The target is an ACT domain-containing protein from Bacteria candidate phyla.

Target sequence: MPKTTQLSLSLRSKPGVLAQVARTLADAGVNITALCAGEAAGRGRIGILVNNAGKAKRALRAAKYRASEEPAFVVRLRNKPGRLARVAEKLARARINIRSAYATTTGRGGATIVFTVSNPAKARRLLGG

Starting minibinder: SPIERFVEAVKELAEEVFGGSGFEVEKRETEDGSLLLTLRRGKIEISINVPNLEELKDEKMFESYKKEIREILKFLSEIYKNQ

Co-folded model of the target and the binder:
């Protein structure tokens, strides 16, 4: 399974902050592959899926943002529906808790789900990491 | 409006898939033309992005997005059921 890392930032959810973070990463040559932000809180956490977590973390630190690195899991709908159900069943049976969940739809059957969990090492072992 | 209809449809899907009632769905239309939905009930918090909100005016696309969201929710609900 490809390794995917989400960076978690503890920020006030204001219009300018998200754009500033995105610009900081772009200036450092880091691509953002997915962005997950809560709508509810000025103290919400922003999750950023990037192509180079180490580089991203360094760039954010230089810009005075505090970011933590966490593994993220990516599943795609409709590749093999029975396989998706088996993934969900494995995680549920192992009592893996979801910390954050984000999905991007396509309207054409190609949705992507990104989620983080309380015990990522266990989840990775279960999913054949 | 198509957006408000969609938000209500997503709330109904969440309640159907997870069972029960009490889901809240917050919407945010972004400047890039996408729609971000955040579904909440208790510890459940799920963000779903619809990348082209104008497509919700087309009934075929509206239903196709609903079908995708149903499958997203089915996957997550299985994991959430033991939390």
């Amino acid at each position: 399974m490809p390794k995917t890392t989400q960076l978690s930032l503890s920020l006030r959810s204001k219009p300018g902050v998200l754009a500033q973070v995105a610009r900081t990463l772009a200036d450092a040559g880091v691509n953002i592959t997915a962005l997950c932000a809560g709508e509810a809180a000025g103290r919400g956490r922003i999750g950023i899926l990037v192509n180079n977590a180490g580089k991203a973390k360094r760039a954010l630190r230089a810009a005075k943002y505090r970011a933590s690195e966490e593994p993220a899991f990516v599943v795609r709908l409709r590749n093999k529906p029975g396989r998706l159900a088996r993934v969900a069943e494995k995680l549920a049976r192992a009592r893996i808790n979801i910390r954050s969940a984000y999905a991007t739809t396509t309207g054409r059957g190609g949705a992507t789900i990104v989620f983080t969990v309380s015990n990522p090492a266990k989840a990775r072992r279960l999913l054949g990491g | 409006s198509p957006i408000e209809r969609f938000v209500e449809a997503v709330k109904e899907l969440a309640e159907e898939v997870f069972g029960g009632s009490g889901f809240e769905v917050e919407k945010r239309e972004t400047e890039d033309g996408s729609l971000l939905l955040t579904l909440r009930r208790g510890k459940i918090e799920i963000s779903i992005n619809v990348p082209n909100l104008e497509e919700l005016k087309d009934e075929k696309m509206f239903e196709s997005y609903k079908k995708e969201i149903r499958e997203i929710l089915k996957f997550l609900s299985e994991i959430y059921k033991n939390q």

All structures and binding outcomes here are computational predictions, and none has been measured.

## Mutant 1

The binder changes R to W at position 28, F to L at 75 and E to H at 78. R28 grazes target E39, helical F75 nestles among target V75, L84, V87, A88, I113 and F115, and E78 rests on target A88 and E89.

Predicted binding worsens, so the starting design remains the incumbent, the best so far. W28 reaches target P15, H78 only brushes A88, and L75 touches just L77 and I113. Leucine probably underfills the hydrophobic pocket, though its effect is not isolated.

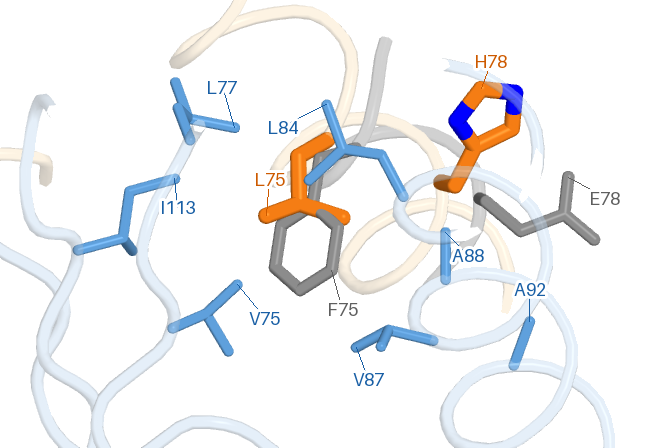
F75L and E78H near target L84, A88 and I113, with old side chains gray, new ones orange and target residues blue. Each close-up shows one of several predicted models, with close polar atoms joined by dashes; a bond that most other predictions lack is treated as absent in the text.

## Mutant 2

This mutant changes A to V at position 9, L to F at 76 and Q to Y at 83. A9 has no steady target contact, L76 touches target A101, and terminal Q83 lies against target N97 and hydrogen-bonds to I98's backbone.

These mutations plausibly improve predicted binding, and all three enter the incumbent. V9 stays off the interface, F76 adds target I113, and Y83 keeps the I98 bond while bonding to N97. Fuller hydrophobic packing and the new bond could each contribute.

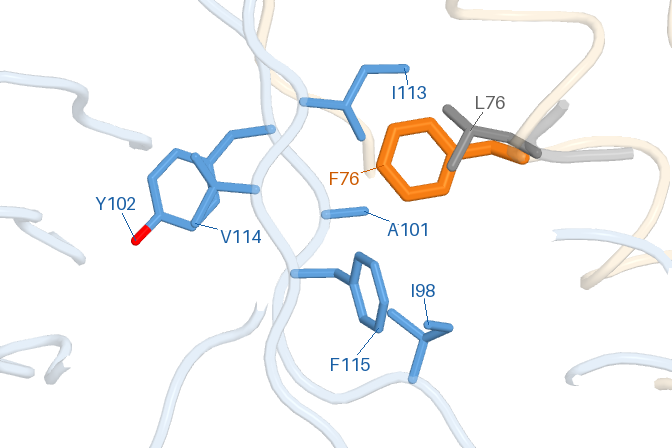
L76F near target A101, I113 and F115.

## Mutant 3

The mutation is E to H at position 45, on the binder's third strand. E45 forms a salt bridge with target R45 and a hydrogen bond to target E39's backbone.

Should the binder carry it, affinity is expected to hold steady, and the incumbent stays. H45 merely skims target A37, G38 and A101, suggesting that the lost polar contacts contribute little.

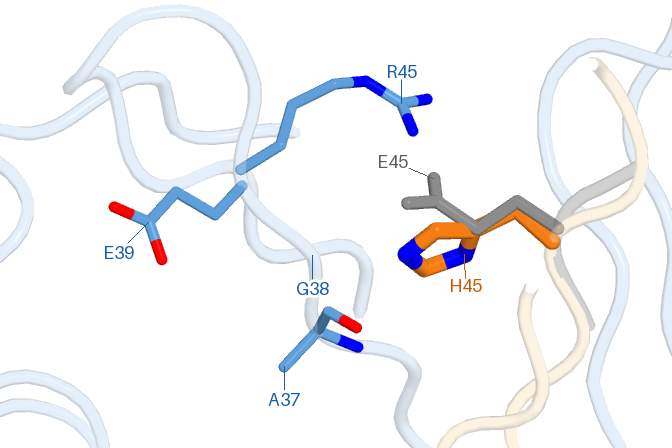
E45H near target G38, E39 and R45.

## Mutant 4

Here V goes to S at position 50, P to Q at 51 and N to V at 82. V50 grazes target T105, loop residue P51 rests on it, and N82 hydrogen-bonds to target A92's backbone.

Predicted binding weakens, and the mutant is dropped. S50 still grazes T105, while Q51 gains a backbone bond to it and touches T104 and T106. V82 loses its contact, and binder N49 loses a bond to T105. These losses may outweigh the gains.

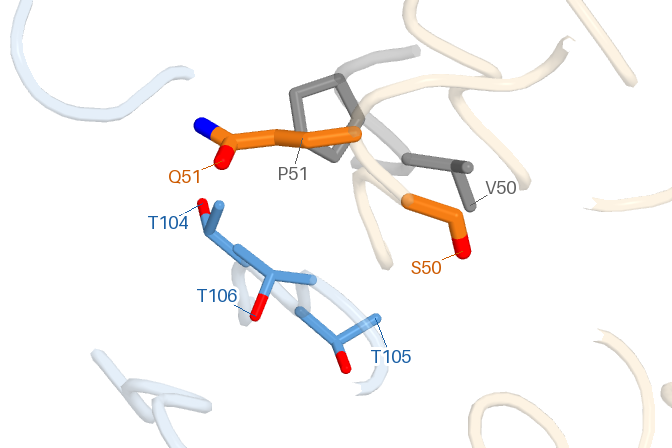
P51Q and V50S near target T104, T105 and T106.

## Mutant 5

The binder's third helix changes E to Q at position 68, E to Y at 71 and I to L at 72. E68 hydrogen-bonds along the target's loop backbone from T106 to G109, E71 touches target L77, and I72 contacts target A103, A111 and I113.

With these in place, modelled binding is far worse, and the incumbent stands. Y71 adds target P81 and L84, L72 loses A111, and Q68 bonds only to T105 and G107. A neutral amide probably cannot replace a carboxylate that gathers backbone NH groups around it.

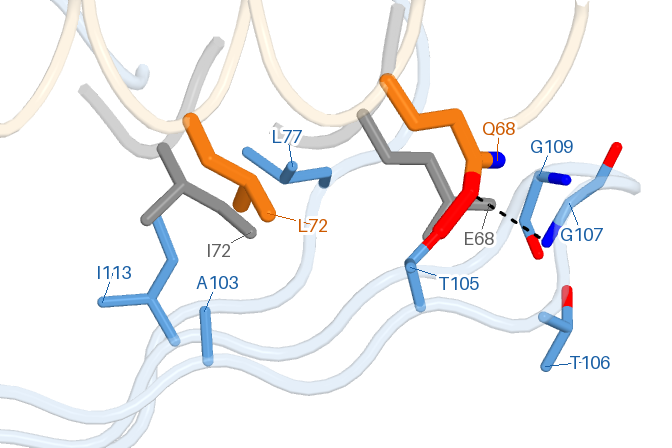
E68Q and I72L near target A103, T105, G107 and I113.

## Mutant 6

The mutations are R to V at position 40, S to R at 47 and E to D at 78. R40 skims target A37 and G38. S47 touches target C36, bonds to A37's backbone and pairs backbones with A101 and A103. E78 rests on target A88 and E89.

Affinity is predicted to fall, so none is kept. V40 loses contact and D78 nearly does. R47 retains the strand pairing but trades C36 and A37 for G38, perhaps because arginine is too long for serine's niche.

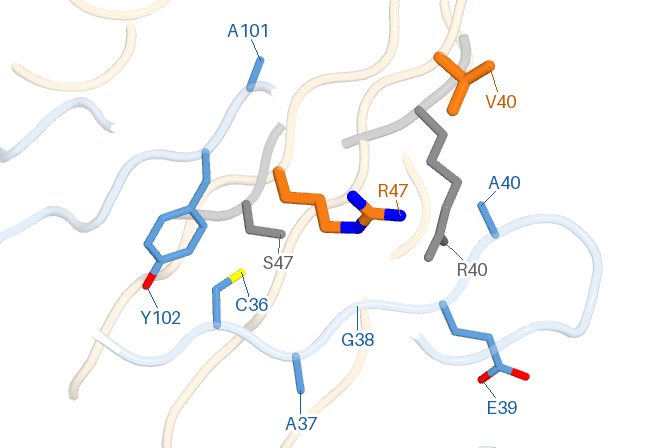
S47R and R40V near target C36, A37, G38 and A101.

## Mutant 7

Consider I to K at position 48, a third-strand residue that only brushes target A103 and T105.

The prediction is far worse, and the mutation is discarded. No reliable bound arrangement emerges, so there are no new contacts to read. Isoleucine may support the binder's core and pairing strand, where a buried charge would be costly.

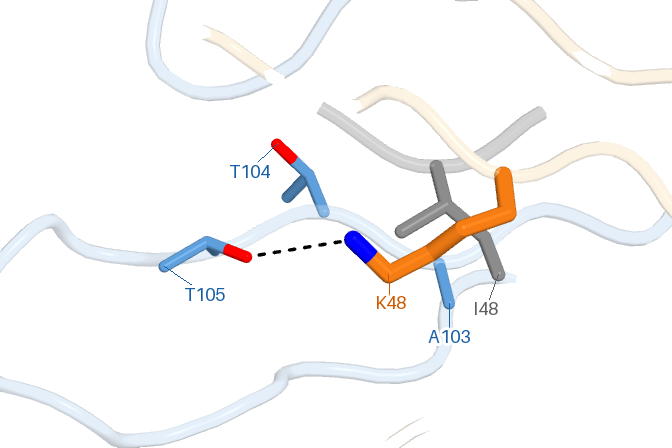
I48K near target A103, T104 and T105.

## Mutant 8

This mutant changes L to Y at position 36, I to F at 46 and F to M at 76. Second-strand L36 touches target L35, I46 touches target A101, and F76 covers A101 and I113.

The computed binding is weaker, leaving the incumbent unchanged. Y36 shifts to target L18 and A37, F46 keeps A101, and M76 trades I113 for Y102. Binder S47 also loses target C36 and A37. The new rings may crowd the strands while methionine fills less space.

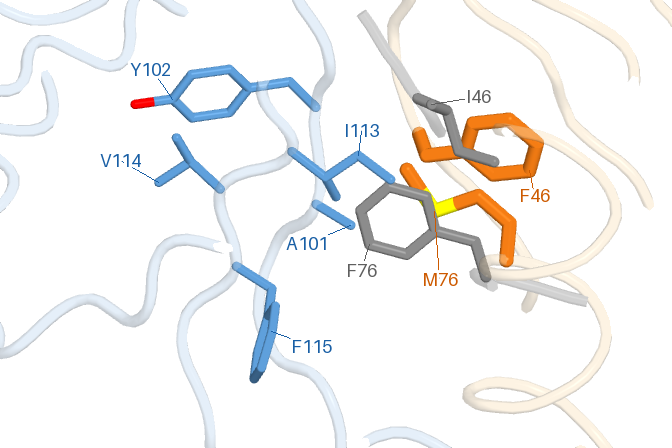
F76M and I46F near target A101, Y102 and I113.

## Mutant 9

Now L goes to E at position 36, P to I at 51 and Y to R at 83. L36 leans on target L35, P51 on target T105, and Y83 bonds to target N97 and I98.

Should the binder carry these, predicted affinity falls, so they are set aside. I51 gains a backbone bond to T105, but E36 scarcely meets L35 and R83 has no lasting contact. Losing hydrophobic packing and the terminal bonds plausibly costs more than the loop gains.

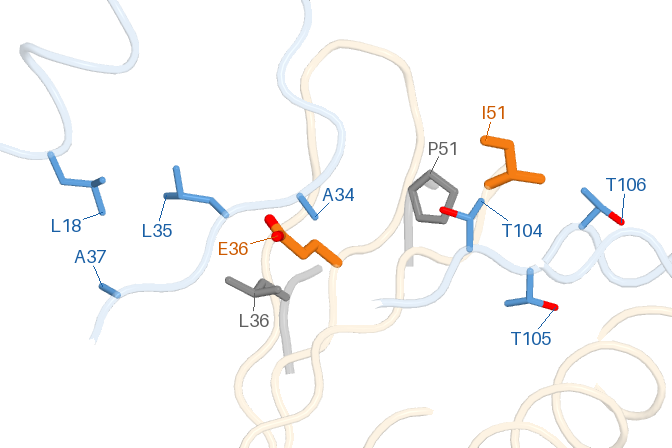
P51I and L36E near target L35, T105 and T106.

## Mutant 10

The changes are E to V at position 45, P to E at 51 and E to D at 55. E45 engages target E39 and R45, P51 touches target T105, and E55 forms a salt bridge with target R108.

This combination tends to worsen modelled binding and is dropped. V45 loses its polar contacts, D55 keeps its bridge, and E51 bonds to T105's backbone. Since H45 tolerates similar losses, suspicion falls partly on removing proline, whose rigidity may shape the binder's loop.

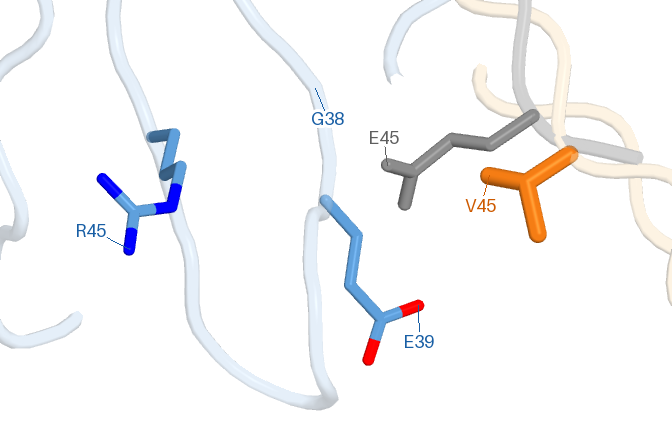
E45V near target G38, E39 and R45.

## Mutant 11

The binder changes I to R at position 48, Y to R at 80 and Y to F at 83. I48 grazes target A103 and T105, Y80 adjoins target I98, and Y83 bonds to target N97 and I98.

Predicted binding is much poorer, and the incumbent holds. The complex is too uncertain to assign contacts. As with K48, a charge at 48 could suffice, so little can be concluded about the other mutations.

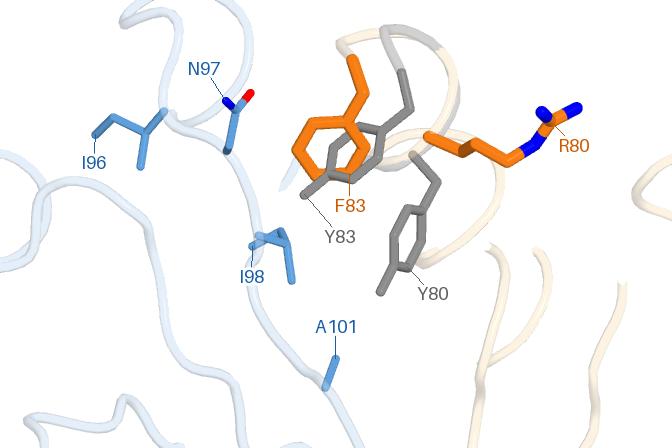
Y83F and Y80R near target N97, I98 and A101.

## Mutant 12

The mutation is E to P at position 31, a binder loop residue with no steady target contact.

Affinity is expected to rise, and this mutant becomes the incumbent. P31 meets target A19, while binder N49 gains packing on target L35 and bonds to the backbones of L35 and A103. Proline likely supplies a small nonpolar contact and stiffens the loop, helping neighbouring strands settle.

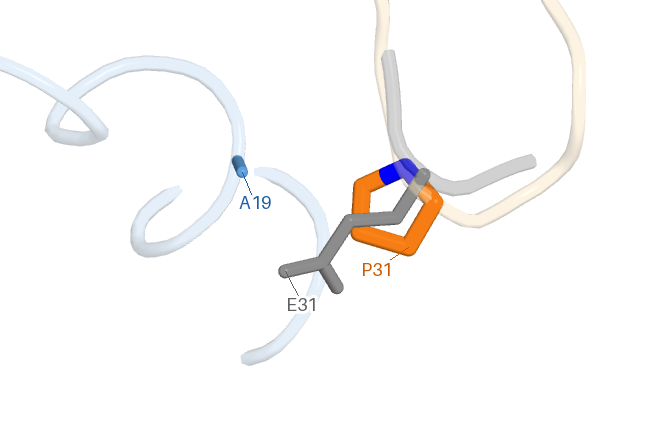
E31P near target A19.

## Mutant 13

Here V goes to P at position 50, E to D at 68 and I to L at 79. V50 skims target T105, E68 grips the target's T106 to G109 loop, and helical I79 contacts target A88, L91 and I98.

Together they tend to leave predicted binding alone, and are not adopted. P50 has no steady contact, L79 adds target F115, and D68 still bonds to the backbones of G107, R108 and G109. The shorter carboxylate apparently does much the same job.

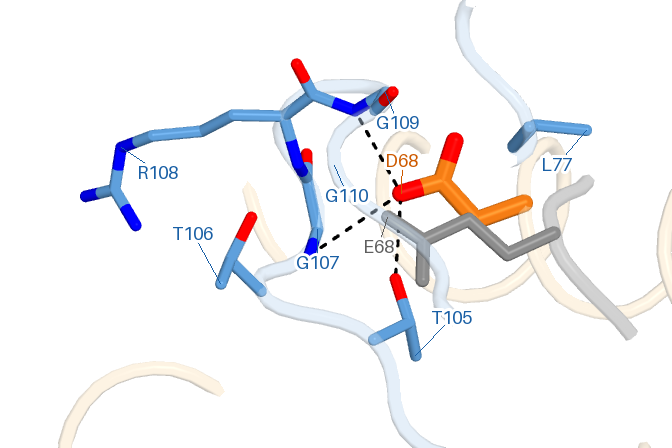
E68D near target T105, G107, R108 and G109.

## Mutant 14

Take E to V at position 78. This helical residue rests on target A88 and E89, close to the latter's like charge.

Modelled binding worsens, so E78 stays. V78 keeps both contacts and removes the repulsion, so local contacts do not explain the result. Binder N49 loses target L35, and valine's poor helix preference may also matter.

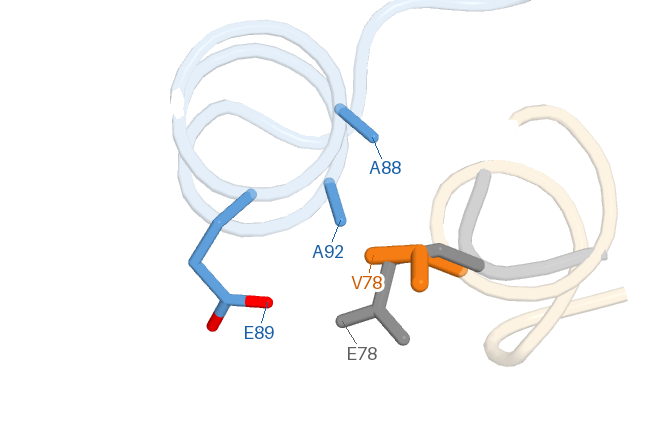
E78V near target A88, E89 and A92.

## Mutant 15

This mutant changes E to D at position 68, E to V at 78 and Y to Q at 83. E68 holds the target's T106 to G109 loop, E78 touches target A88 and E89, and Y83 bonds to target N97 and I98.

Expected affinity holds about steady, and the incumbent remains. D68 keeps most loop bonds, V78 keeps its packing, and Q83 keeps the I98 bond while lying against N97. Valine's cost evidently depends on context, and tyrosine at 83 looks dispensable here.

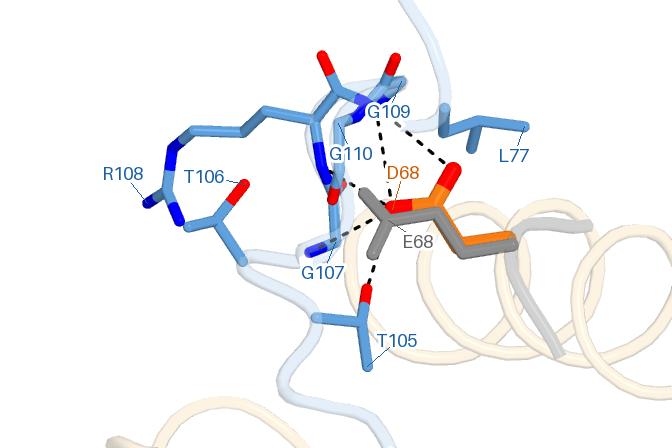
E68D near target T105, G107, R108 and G109.

## Mutant 16

The mutations are I to L at position 46, F to Y at 75 and I to A at 79. I46 touches target A101, F75 fills the pocket around target L84 and F115, and I79 contacts target A88, L91 and I98.

Predicted binding declines, and none is kept. L46 and Y75 preserve their contacts, but A79 reaches only A88. Alanine probably leaves a gap, and burying tyrosine's hydroxyl may add a penalty.

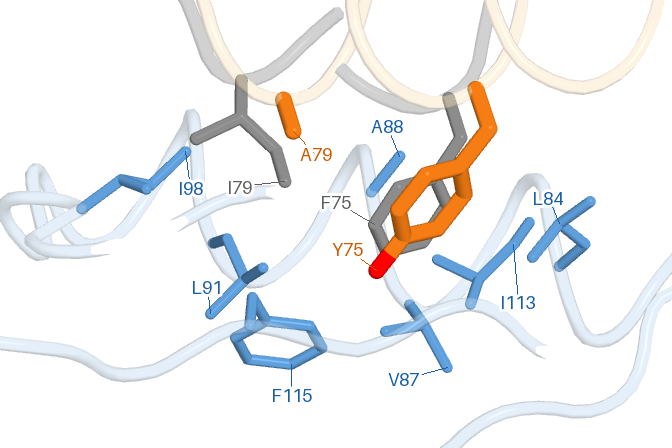
F75Y and I79A near target L84, A88, L91 and I98.

## Mutant 17

The third helix changes M to N at position 61, F to L at 76 and Y to F at 80. M61 touches target G107, F76 covers target A101 and I113, and Y80 brushes I98 and A101.

With these in place, computed binding is far worse, and the incumbent stays. F80 settles on I98, but N61 loses contact and L76 loses I113. Reduced hydrophobic packing is a plausible cause, though no single mutation can be blamed.

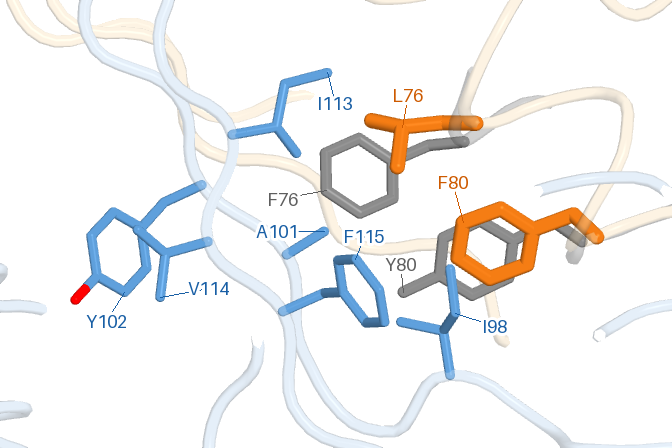
F76L and Y80F near target I98, A101 and I113.

## Mutant 18

The mutation is Y to F at position 65, whose ring lies across target T105, T106 and G107.

Should the binder carry it, predicted affinity is essentially unchanged, and Y65 is retained. F65 makes the same contacts, suggesting that the hydroxyl adds little.

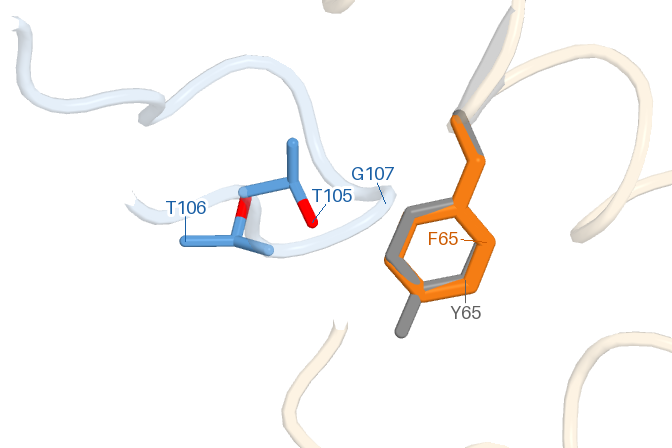
Y65F near target T105, T106 and G107.

## Mutant 19

The binder changes S to A at position 47, Y to N at 65 and E to Q at 68. S47 pairs with the target's strand and bonds to its A37, while Y65 and E68 hold the target's T105 to G109 stretch.

Modelled binding is far weaker, and the mutant is dropped. A47 loses the A37 bond, N65 trades ring packing for a bond to T105, and Q68 bonds only to T106's backbone. The grip on the loop probably fails, echoing mutant 5, though Q68 is never tested alone.

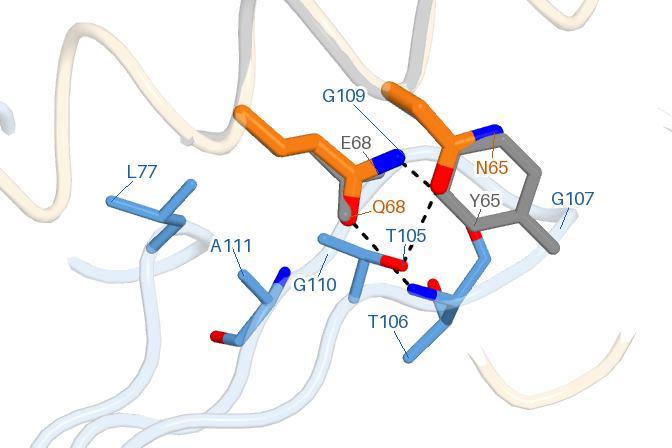
E68Q and Y65N near target T105, T106, G107 and G109.

## What the target wants

The best design is mutant 12: SPIERFVEVVKELAEEVFGGSGFEVEKRETPDGSLLLTLRRGKIEISINVPNLEELKDEKMFESYKKEIREILKFFSEIYKNY

It carries A to V at position 9, E to P at 31, L to F at 76 and Q to Y at 83. It is predicted to bind far better than the start, with a confidently modelled interface.

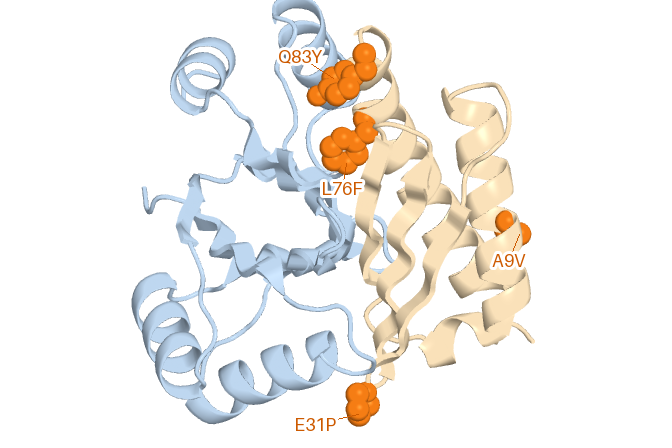
The final complex, with the target pale blue, the binder pale orange and side chains differing from the start as orange spheres.

The predictions favor a binder strand that pairs with target A101 to T105, with small, polar S47 and N49 also reaching target L35 to A37, and hydrophobic I48 between them. They favor a carboxylate at binder 68 for the target's T106 to G109 loop, with an aromatic ring at 65 alongside. Binder I72, F75, F76 and I79 supply the bulky nonpolar side chains that cover the surface around target A88, I98 and I113. Proline at binder 31 helps on its own.

The predictions disfavor positive charge at binder 48 and, less certainly because the mutations come in groups, glutamine at 68, replacing P51, or shrinking 75, 76 or 79. Binder positions 45 and 83 appear more forgiving, but removing the like-charge pairing at 78 brings no predicted gain.